# Reshaping a nanobody against a lipoate protein ligase domain

The nanobody covered several β-strands of its target, the adjoining loops and a nearby patch of helix, a surface of aromatic rings, charged side chains and exposed backbone. The target was a lipoate protein ligase C-terminal domain-containing protein from Lactobacillales, possibly just one domain of it.

Target sequence: QRQMCIRDRYTIERNVRYPAGKISTFANVENSIIKNLKIYGDFFGIKDVQDIENLLIGCKYEYRDVFERLKTIDTTQYFSRMTVEEVAKAIVS

Starting nanobody: QVQLQESGGGSVQAGGSLKLSCAASGRSIRDADLGWFRQAPGQDREFVATIDWGGGTEYADSVKGRFTISRDNAKNTGYLQMNSLKPEDTAVYYCAALYPAPYYYRRGELYWGQGTQVTVSS

Co-folded model of the target and the binder:
Amino acid sequence: QRQMCIRDRYTIERNVRYPAGKISTFANVENSIIKNLKIYGDFFGIKDVQDIENLLIGCKYEYRDVFERLKTIDTTQYFSRMTVEEVAKAIVS
Amino acid sequence: QVQLQESGGGSVQAGGSLKLSCAASGRSIRDADLGWFRQAPGQDREFVATIDWGGGTEYADSVKGRFTISRDNAKNTGYLQMNSLKPEDTAVYYCAALYPAPYYYRRGELYWGQGTQVTVSS
Repeated sequence: QRQMCIRDRYTIERNVRYPAGKISTFANVENSIIKNLKIYGDFFGIKDVQDIENLLIGCKYEYRDVFERLKTIDTTQYFSRMTVEEVAKAIVS
Repeated sequence: QVQLQESGGGSVQAGGSLKLSCAASGRSIRDADLGWFRQAPGQDREFVATIDWGGGTEYADSVKGRFTISRDNAKNTGYLQMNSLKPEDTAVYYCAALYPAPYYYRRGELYWGQGTQVTVSS
């Protein structure tokens, strides 16, 4: 859920539950740009989600931008049985 | 602190059956979701099946109707019954156990076995 933003810099926490698992994300956003991202939760995955965290640094904090960046990799290696849409929604609504 | 040991792999002709076991030690699987994944040479490890702590199951489309995941919490063991095996099922099969995190700012604890080879001859 987005916290109320009263300045150009904020932290957003999102928690979503899917049949395949739970994802919790913490995004530091400055001027609409993801400056840092941490991904927690309970999900099967083969590769370390740090790759996703790093991939999205510098991305605009908007669904379309996050979704398109995520499509450049195979997210199922990080989040088994989740779609790119589900992963994007766990980061930005 | 959790160890998973797969067994039951081997060689079988197409159309045959195998049953894999995943024996856990160090912690009860009662609180865990279990999964089976597989990796063929030159490919990424892929999802095969999961069974949650309540017995709910999910399968990859490629194995639906042929494979059955199950668990016996009293024996601390998960299973994968594999029927109607095809050469395409040839892979190293890995068991996984996922224990939920106690806090939302932590990751669940994911443990993997060492793998067991399944080879299906045409």

All structures and binding outcomes here were computed, and none was measured. Residues were numbered sequentially along each chain, not by an antibody scheme. Each mutant was built from and compared with the reference, the best design up to that point.

## 1. Pro100His and Ala101Arg

With Pro100His and Ala101Arg in CDR3, the model found binding far less likely. Pro100 had grazed target Asp42, to which the Ala101 backbone hydrogen-bonded. The mutant could not be placed reliably, perhaps because the larger side chains disturbed the loop.

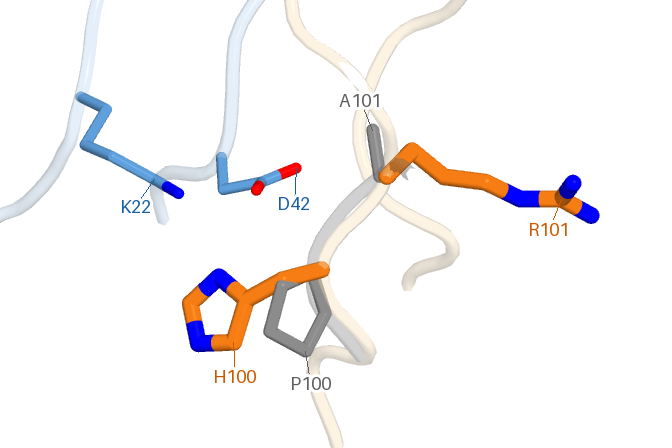
Pro100His and Ala101Arg beside target Lys22 and Asp42, with old side chains gray, new ones orange and target residues blue. Throughout, dashed lines are the polar contacts of just the one model drawn; some don't hold up in repeat predictions, and the text doesn't count them.

## 2. Glu58Asp and Tyr105Asn

Glu58Asp and Tyr105Asn made predicted binding more likely, and both entered the reference. In CDR2, the shorter Asp58 kept the salt bridge to target Arg81, while Asn105 still lay against target Phe26. Binder Tyr104 moved from target Ser24 and Phe26 to Lys22. These contacts did not clearly explain the gain.

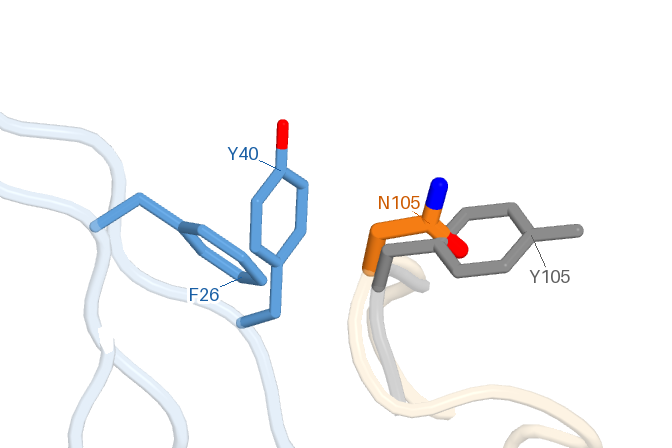
Tyr105Asn with target Phe26 and Tyr40.

## 3. Leu98Phe and Arg106Thr

The mutant carrying Leu98Phe and Arg106Thr was much less likely to bind, by the model. Leu98 had nestled against target Asp42, Phe43 and Phe44, and Arg106 had paired backbones with target Gly41. No dependable pose emerged; crowding by the ring or distorted backbone pairing could have been responsible.

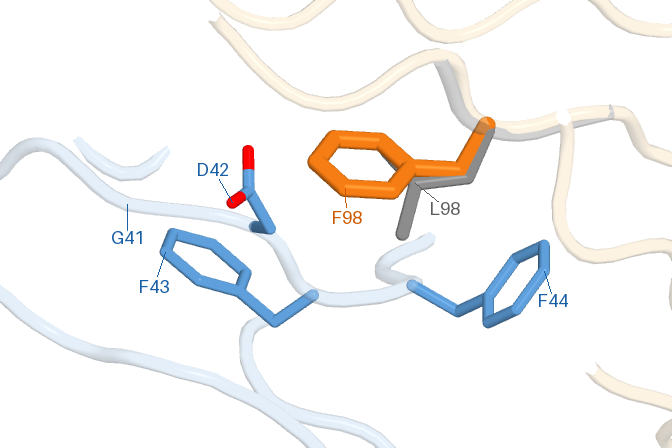
Leu98Phe laid onto the reference pose, near target Gly41 through Phe44.

## 4. Gly35Phe and Gly108Ser

Gly35Phe and Gly108Ser sharply lowered the modelled likelihood of binding. Gly35 had brushed target Phe44, while the Gly108 backbone hydrogen-bonded to target Gly41 and Asp42. Either site may have lacked room for a side chain, though the mutant's placement was uncertain.

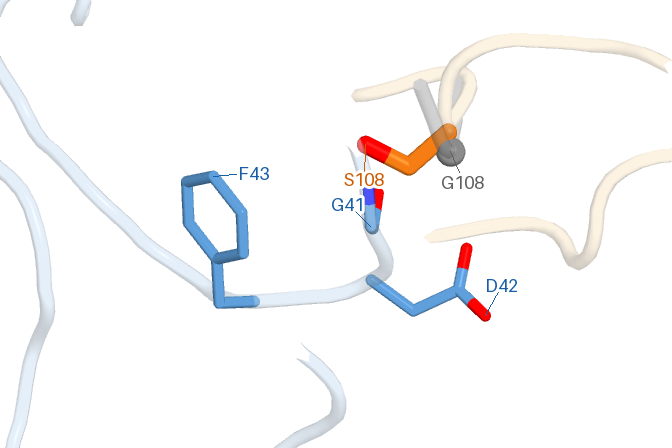
Gly108Ser overlaid on the reference pose, with target Gly41, Asp42 and Phe43.

## 5. Leu98Met and Gly108Gln

Binding was predicted to be far less likely with Leu98Met and Gly108Gln. Both original residues had met the target stretch from Gly41 to Phe44. Methionine remained hydrophobic but lacked leucine's branching, and glutamine added bulk where the backbones met. Without a trustworthy pose, the cause stayed open.

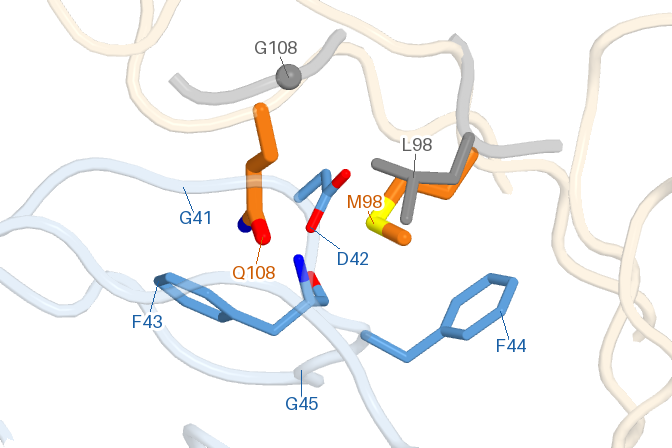
Leu98Met and Gly108Gln along target Gly41 through Gly45.

## 6. Asp58Glu and Leu110Asp

Asp58Glu with Leu110Asp left the nanobody much less likely to bind in the model, which found no convincing complex. Glu58 had already formed a salt bridge with target Arg81 in the starting design. Suspicion therefore fell, without proof, on putting a charge where Leu110 had covered target Phe44.

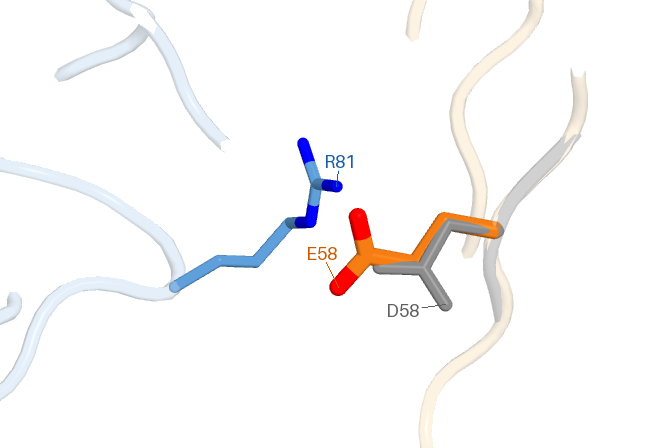
Asp58Glu superimposed on the reference pose beside target Arg81.

## 7. Thr50Phe and Arg107Lys

The model judged the mutant with Thr50Phe and Arg107Lys far less likely to bind. Phe50 kept threonine's contact with target Phe44 and also reached Arg81. Lys107 retained target Tyr40 and Asp48 but lost arginine's salt bridge to Glu53 and hydrogen bond to the Ile39 backbone, plausibly because its smaller charged group spanned fewer partners.

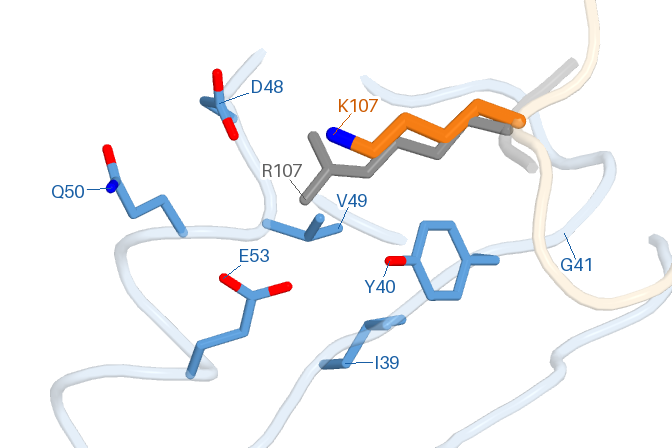
Arg107Lys among target Ile39, Tyr40, Asp48 and Glu53.

## 8. Thr50Ser and Leu98Ile

Thr50Ser and Leu98Ile made computed binding much less likely. Ser50, a methyl group smaller, nearly lost touch with target Phe44. Ile98 kept leucine's partners, but the backbone bond from binder Arg106 to target Gly41 disappeared. A new hydrogen bond between binder Asp44 and target Gln77 apparently did not compensate.

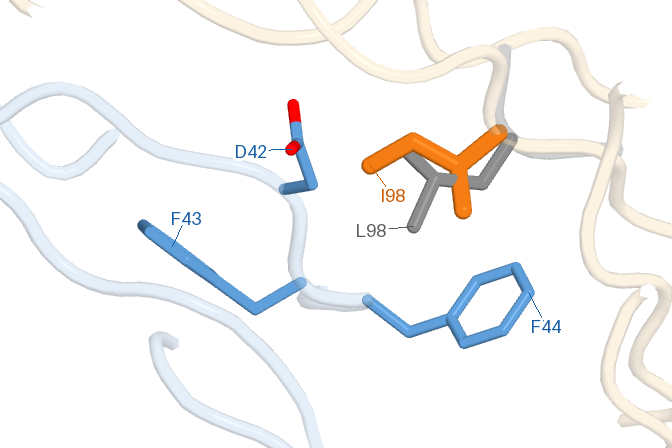
Leu98Ile against target Asp42, Phe43 and Phe44.

## 9. Ala101Tyr and Gly108Arg

After Ala101Tyr and Gly108Arg, the predicted chance of binding fell steeply. Both small residues had offered backbone hydrogen bonds to target Asp42. Bulky replacements may have blocked that close approach, but no reliable structure was available to check.

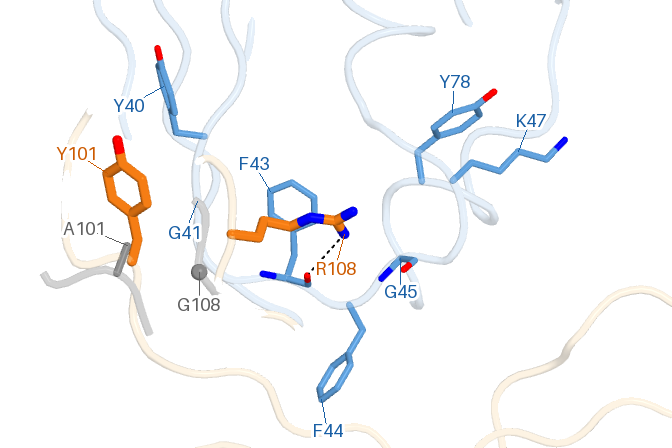
Gly108Arg and Ala101Tyr with target Tyr40, Gly41, Phe43 and Phe44.

## 10. Asp33Tyr and Leu110Gln

Asp33Tyr and Leu110Gln gave a mutant more likely to bind, by the model, and it became the reference. Both positions still touched target Phe44, with Tyr33 in CDR1 offering a ring in place of a charge. Gln110 added a hydrogen bond to the target Gly45 backbone. Meanwhile, binder Arg107 traded its links to target Ile39, Asp48 and Glu53 for packing and a backbone hydrogen bond at Phe43. Neither replacement could be credited alone.

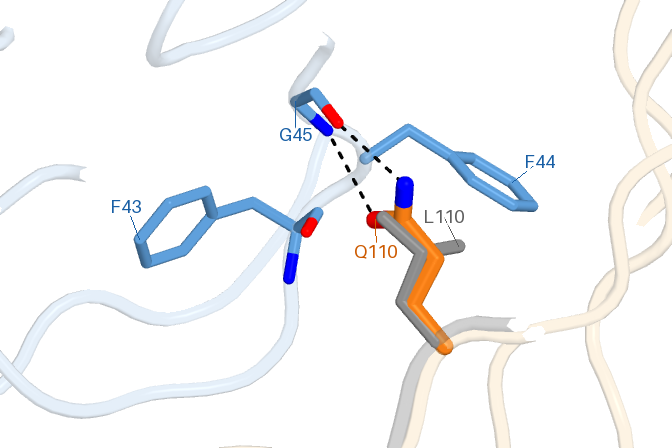
Leu110Gln beside target Phe43, Phe44 and Gly45.

## 11. Ser28Thr and Ala101Ser

Ser28Thr and Ala101Ser left the modelled likelihood of binding about the same, so the reference stood. Position 28 made no lasting target contact in either form. The Ser101 backbone kept the bond to target Asp42 and added one to Lys22. Binder Pro100 and Asn105 gained packing, but Arg107 lost its hydrogen bond to target Phe43, a possible offset.

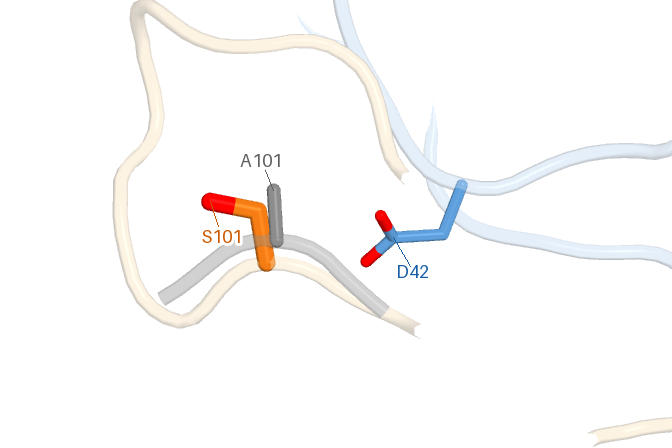
Ala101Ser next to target Asp42.

## 12. Arg107Thr and Gly108Ser

With Arg107Thr and Gly108Ser, binding became far less likely in the model. The original pair had hydrogen-bonded to target Gly41, Asp42 and Phe43. The mutant had no credible pose; lost reach at 107 or lost backbone freedom at 108 were both plausible causes.

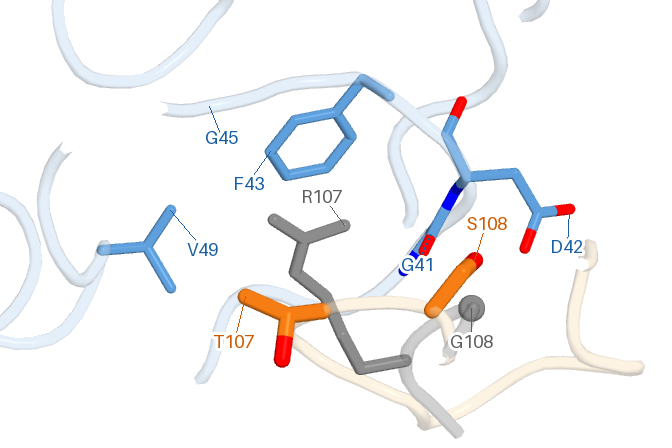
Arg107Thr and Gly108Ser laid onto the reference pose, near target Gly41, Asp42 and Phe43.

## 13. Tyr59Leu and Arg107Tyr

Tyr59Leu and Arg107Tyr greatly reduced the computed chance of binding. The Tyr59 backbone had hydrogen-bonded to target Arg81, which Leu59 only skimmed. Tyr107 leaned on target Tyr40 and gave up arginine's hold on Phe43. Losing hydrogen bonds at both sites may have outweighed the new packing.

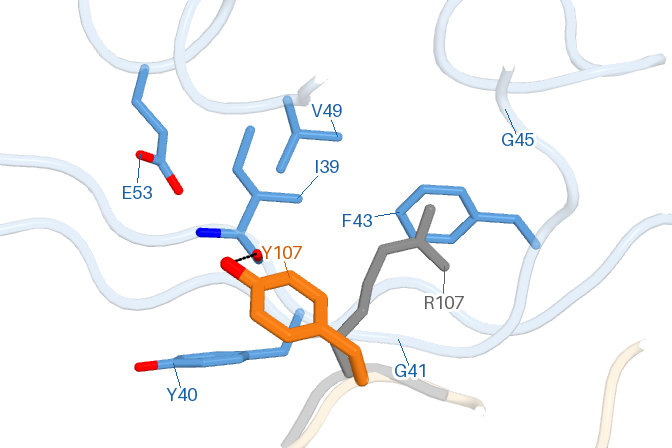
Arg107Tyr with target Ile39, Tyr40, Phe43 and Glu53.

## 14. Asp58Asn and Arg107Tyr

Pairing Asp58Asn with Arg107Tyr made predicted binding much less likely. Asparagine removed the charge that had paired with target Arg81, and tyrosine replaced the arginine bonded to target Phe43. The new contacts were too uncertain to interpret.

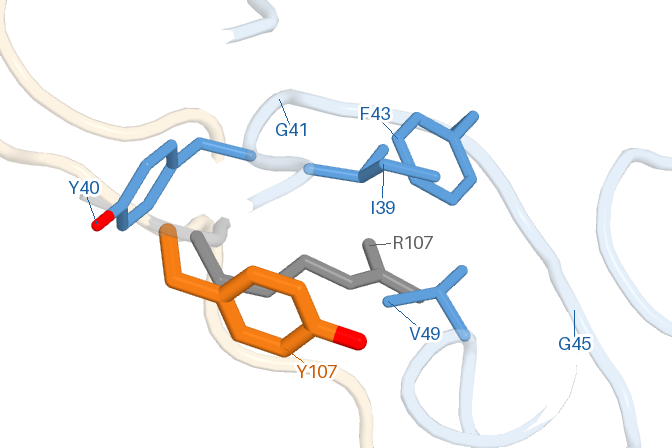
Arg107Tyr near target Tyr40, Gly41 and Phe43.

## 15. Trp53Ser and Ala101Ser

The model rated the mutant with Trp53Ser and Ala101Ser more likely to bind, and both were carried forward. Ser101 again added a backbone bond to target Lys22, and binder Pro100 settled against target Asp42. Mutant 11 had gained those contacts without benefit, hinting that the accompanying replacement mattered. Yet neither Trp53 nor Ser53 touched the target consistently, so the contacts left the difference unexplained.

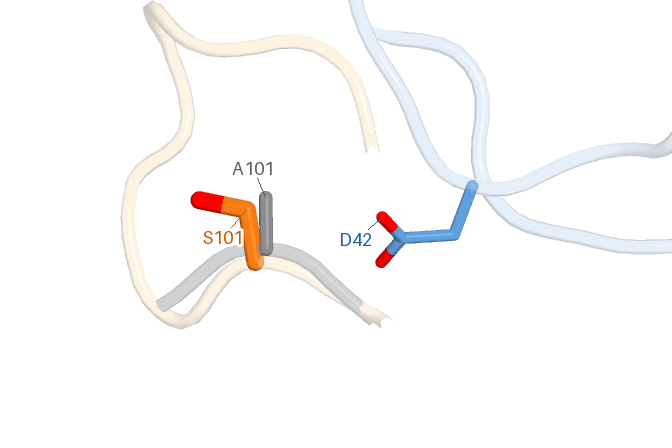
Ala101Ser alongside target Asp42.

## 16. Tyr33Asp and Gln110Leu

Tyr33Asp and Gln110Leu left the nanobody about as likely to bind, by the model, and were not adopted. Both restored residues touched target Phe44, though the hydrogen bond to target Gly45 vanished. The advantage seen in mutant 10 thus seemed to depend on the surrounding sequence.

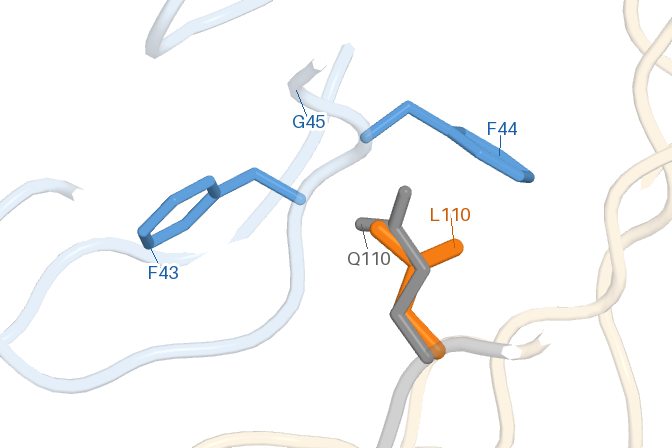
Gln110Leu with target Phe43, Phe44 and Gly45.

## 17. Asp58Asn and Tyr104Phe

Asp58Asn and Tyr104Phe made modelled binding less likely. Phe104 rested on target Asn15 and Lys22, as tyrosine had. Asn58 replaced the salt bridge to target Arg81 with a hydrogen bond, and binder Tyr59 lost its backbone bond to the same arginine. This suggested that the charge mattered, although the missing hydroxyl at 104 could also have contributed.

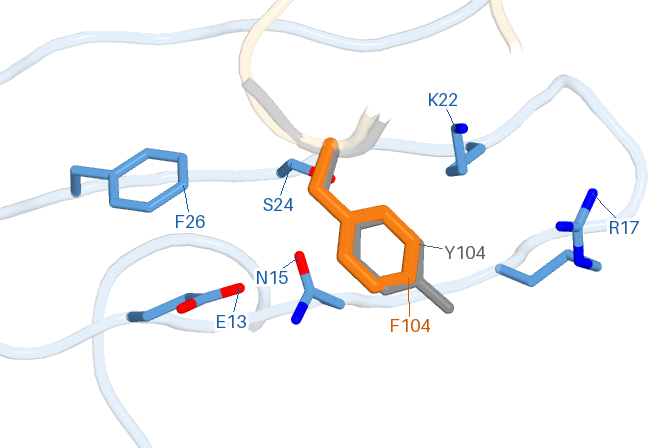
Tyr104Phe near target Asn15, Lys22, Ser24 and Phe26.

## The resulting design and the target's preferences

Mutant 15 was the best overall, predicted to be far more likely to bind than the starting nanobody. It carried Asp33Tyr, Trp53Ser, Glu58Asp, Ala101Ser, Tyr105Asn and Leu110Gln.

Final sequence: QVQLQESGGGSVQAGGSLKLSCAASGRSIRDAYLGWFRQAPGQDREFVATIDSGGGTDYADSVKGRFTISRDNAKNTGYLQMNSLKPEDTAVYYCAALYPSPYYNRRGEQYWGQGTQVTVSS

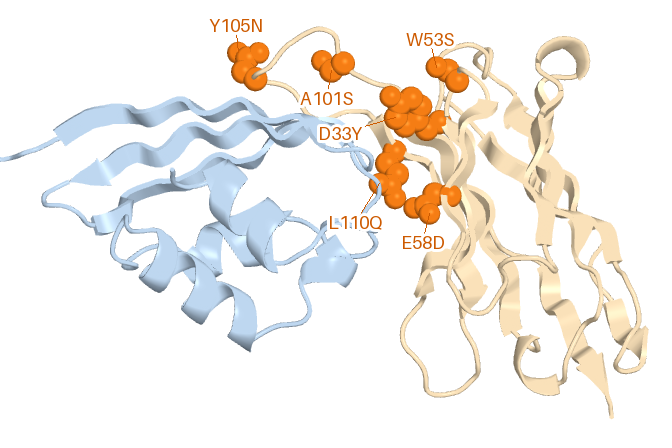
The final complex, with the target pale blue, the binder pale orange and side chains changed from the start as orange spheres.

The predictions favored a CDR3 lying close against target Gly41 and Asp42, held by the backbones of binder residues 101, 106 and 108. That meant glycine at 108, a small alanine or serine at 101, and arginine retained at 106 and 107.

Around target Phe44, they favored keeping binder Leu98 and Thr50, with Tyr33 and Gln110 or, about equally in the final background, Asp33 and Leu110. Binder Phe37, Ala96 and Trp112, never varied, completed the cover over target Phe44 and Ile46. Opposite target Arg81, the preferred designs had an aspartate at 58, with Tyr59 beside it.

Because replacements came in pairs, the warnings for single positions remained inferences. The predictions argued against any side chain at 108, bulk at 35 or 101, a negative charge at 110, a neutral residue at 58, and even conservative replacements at 50, 98 and 107.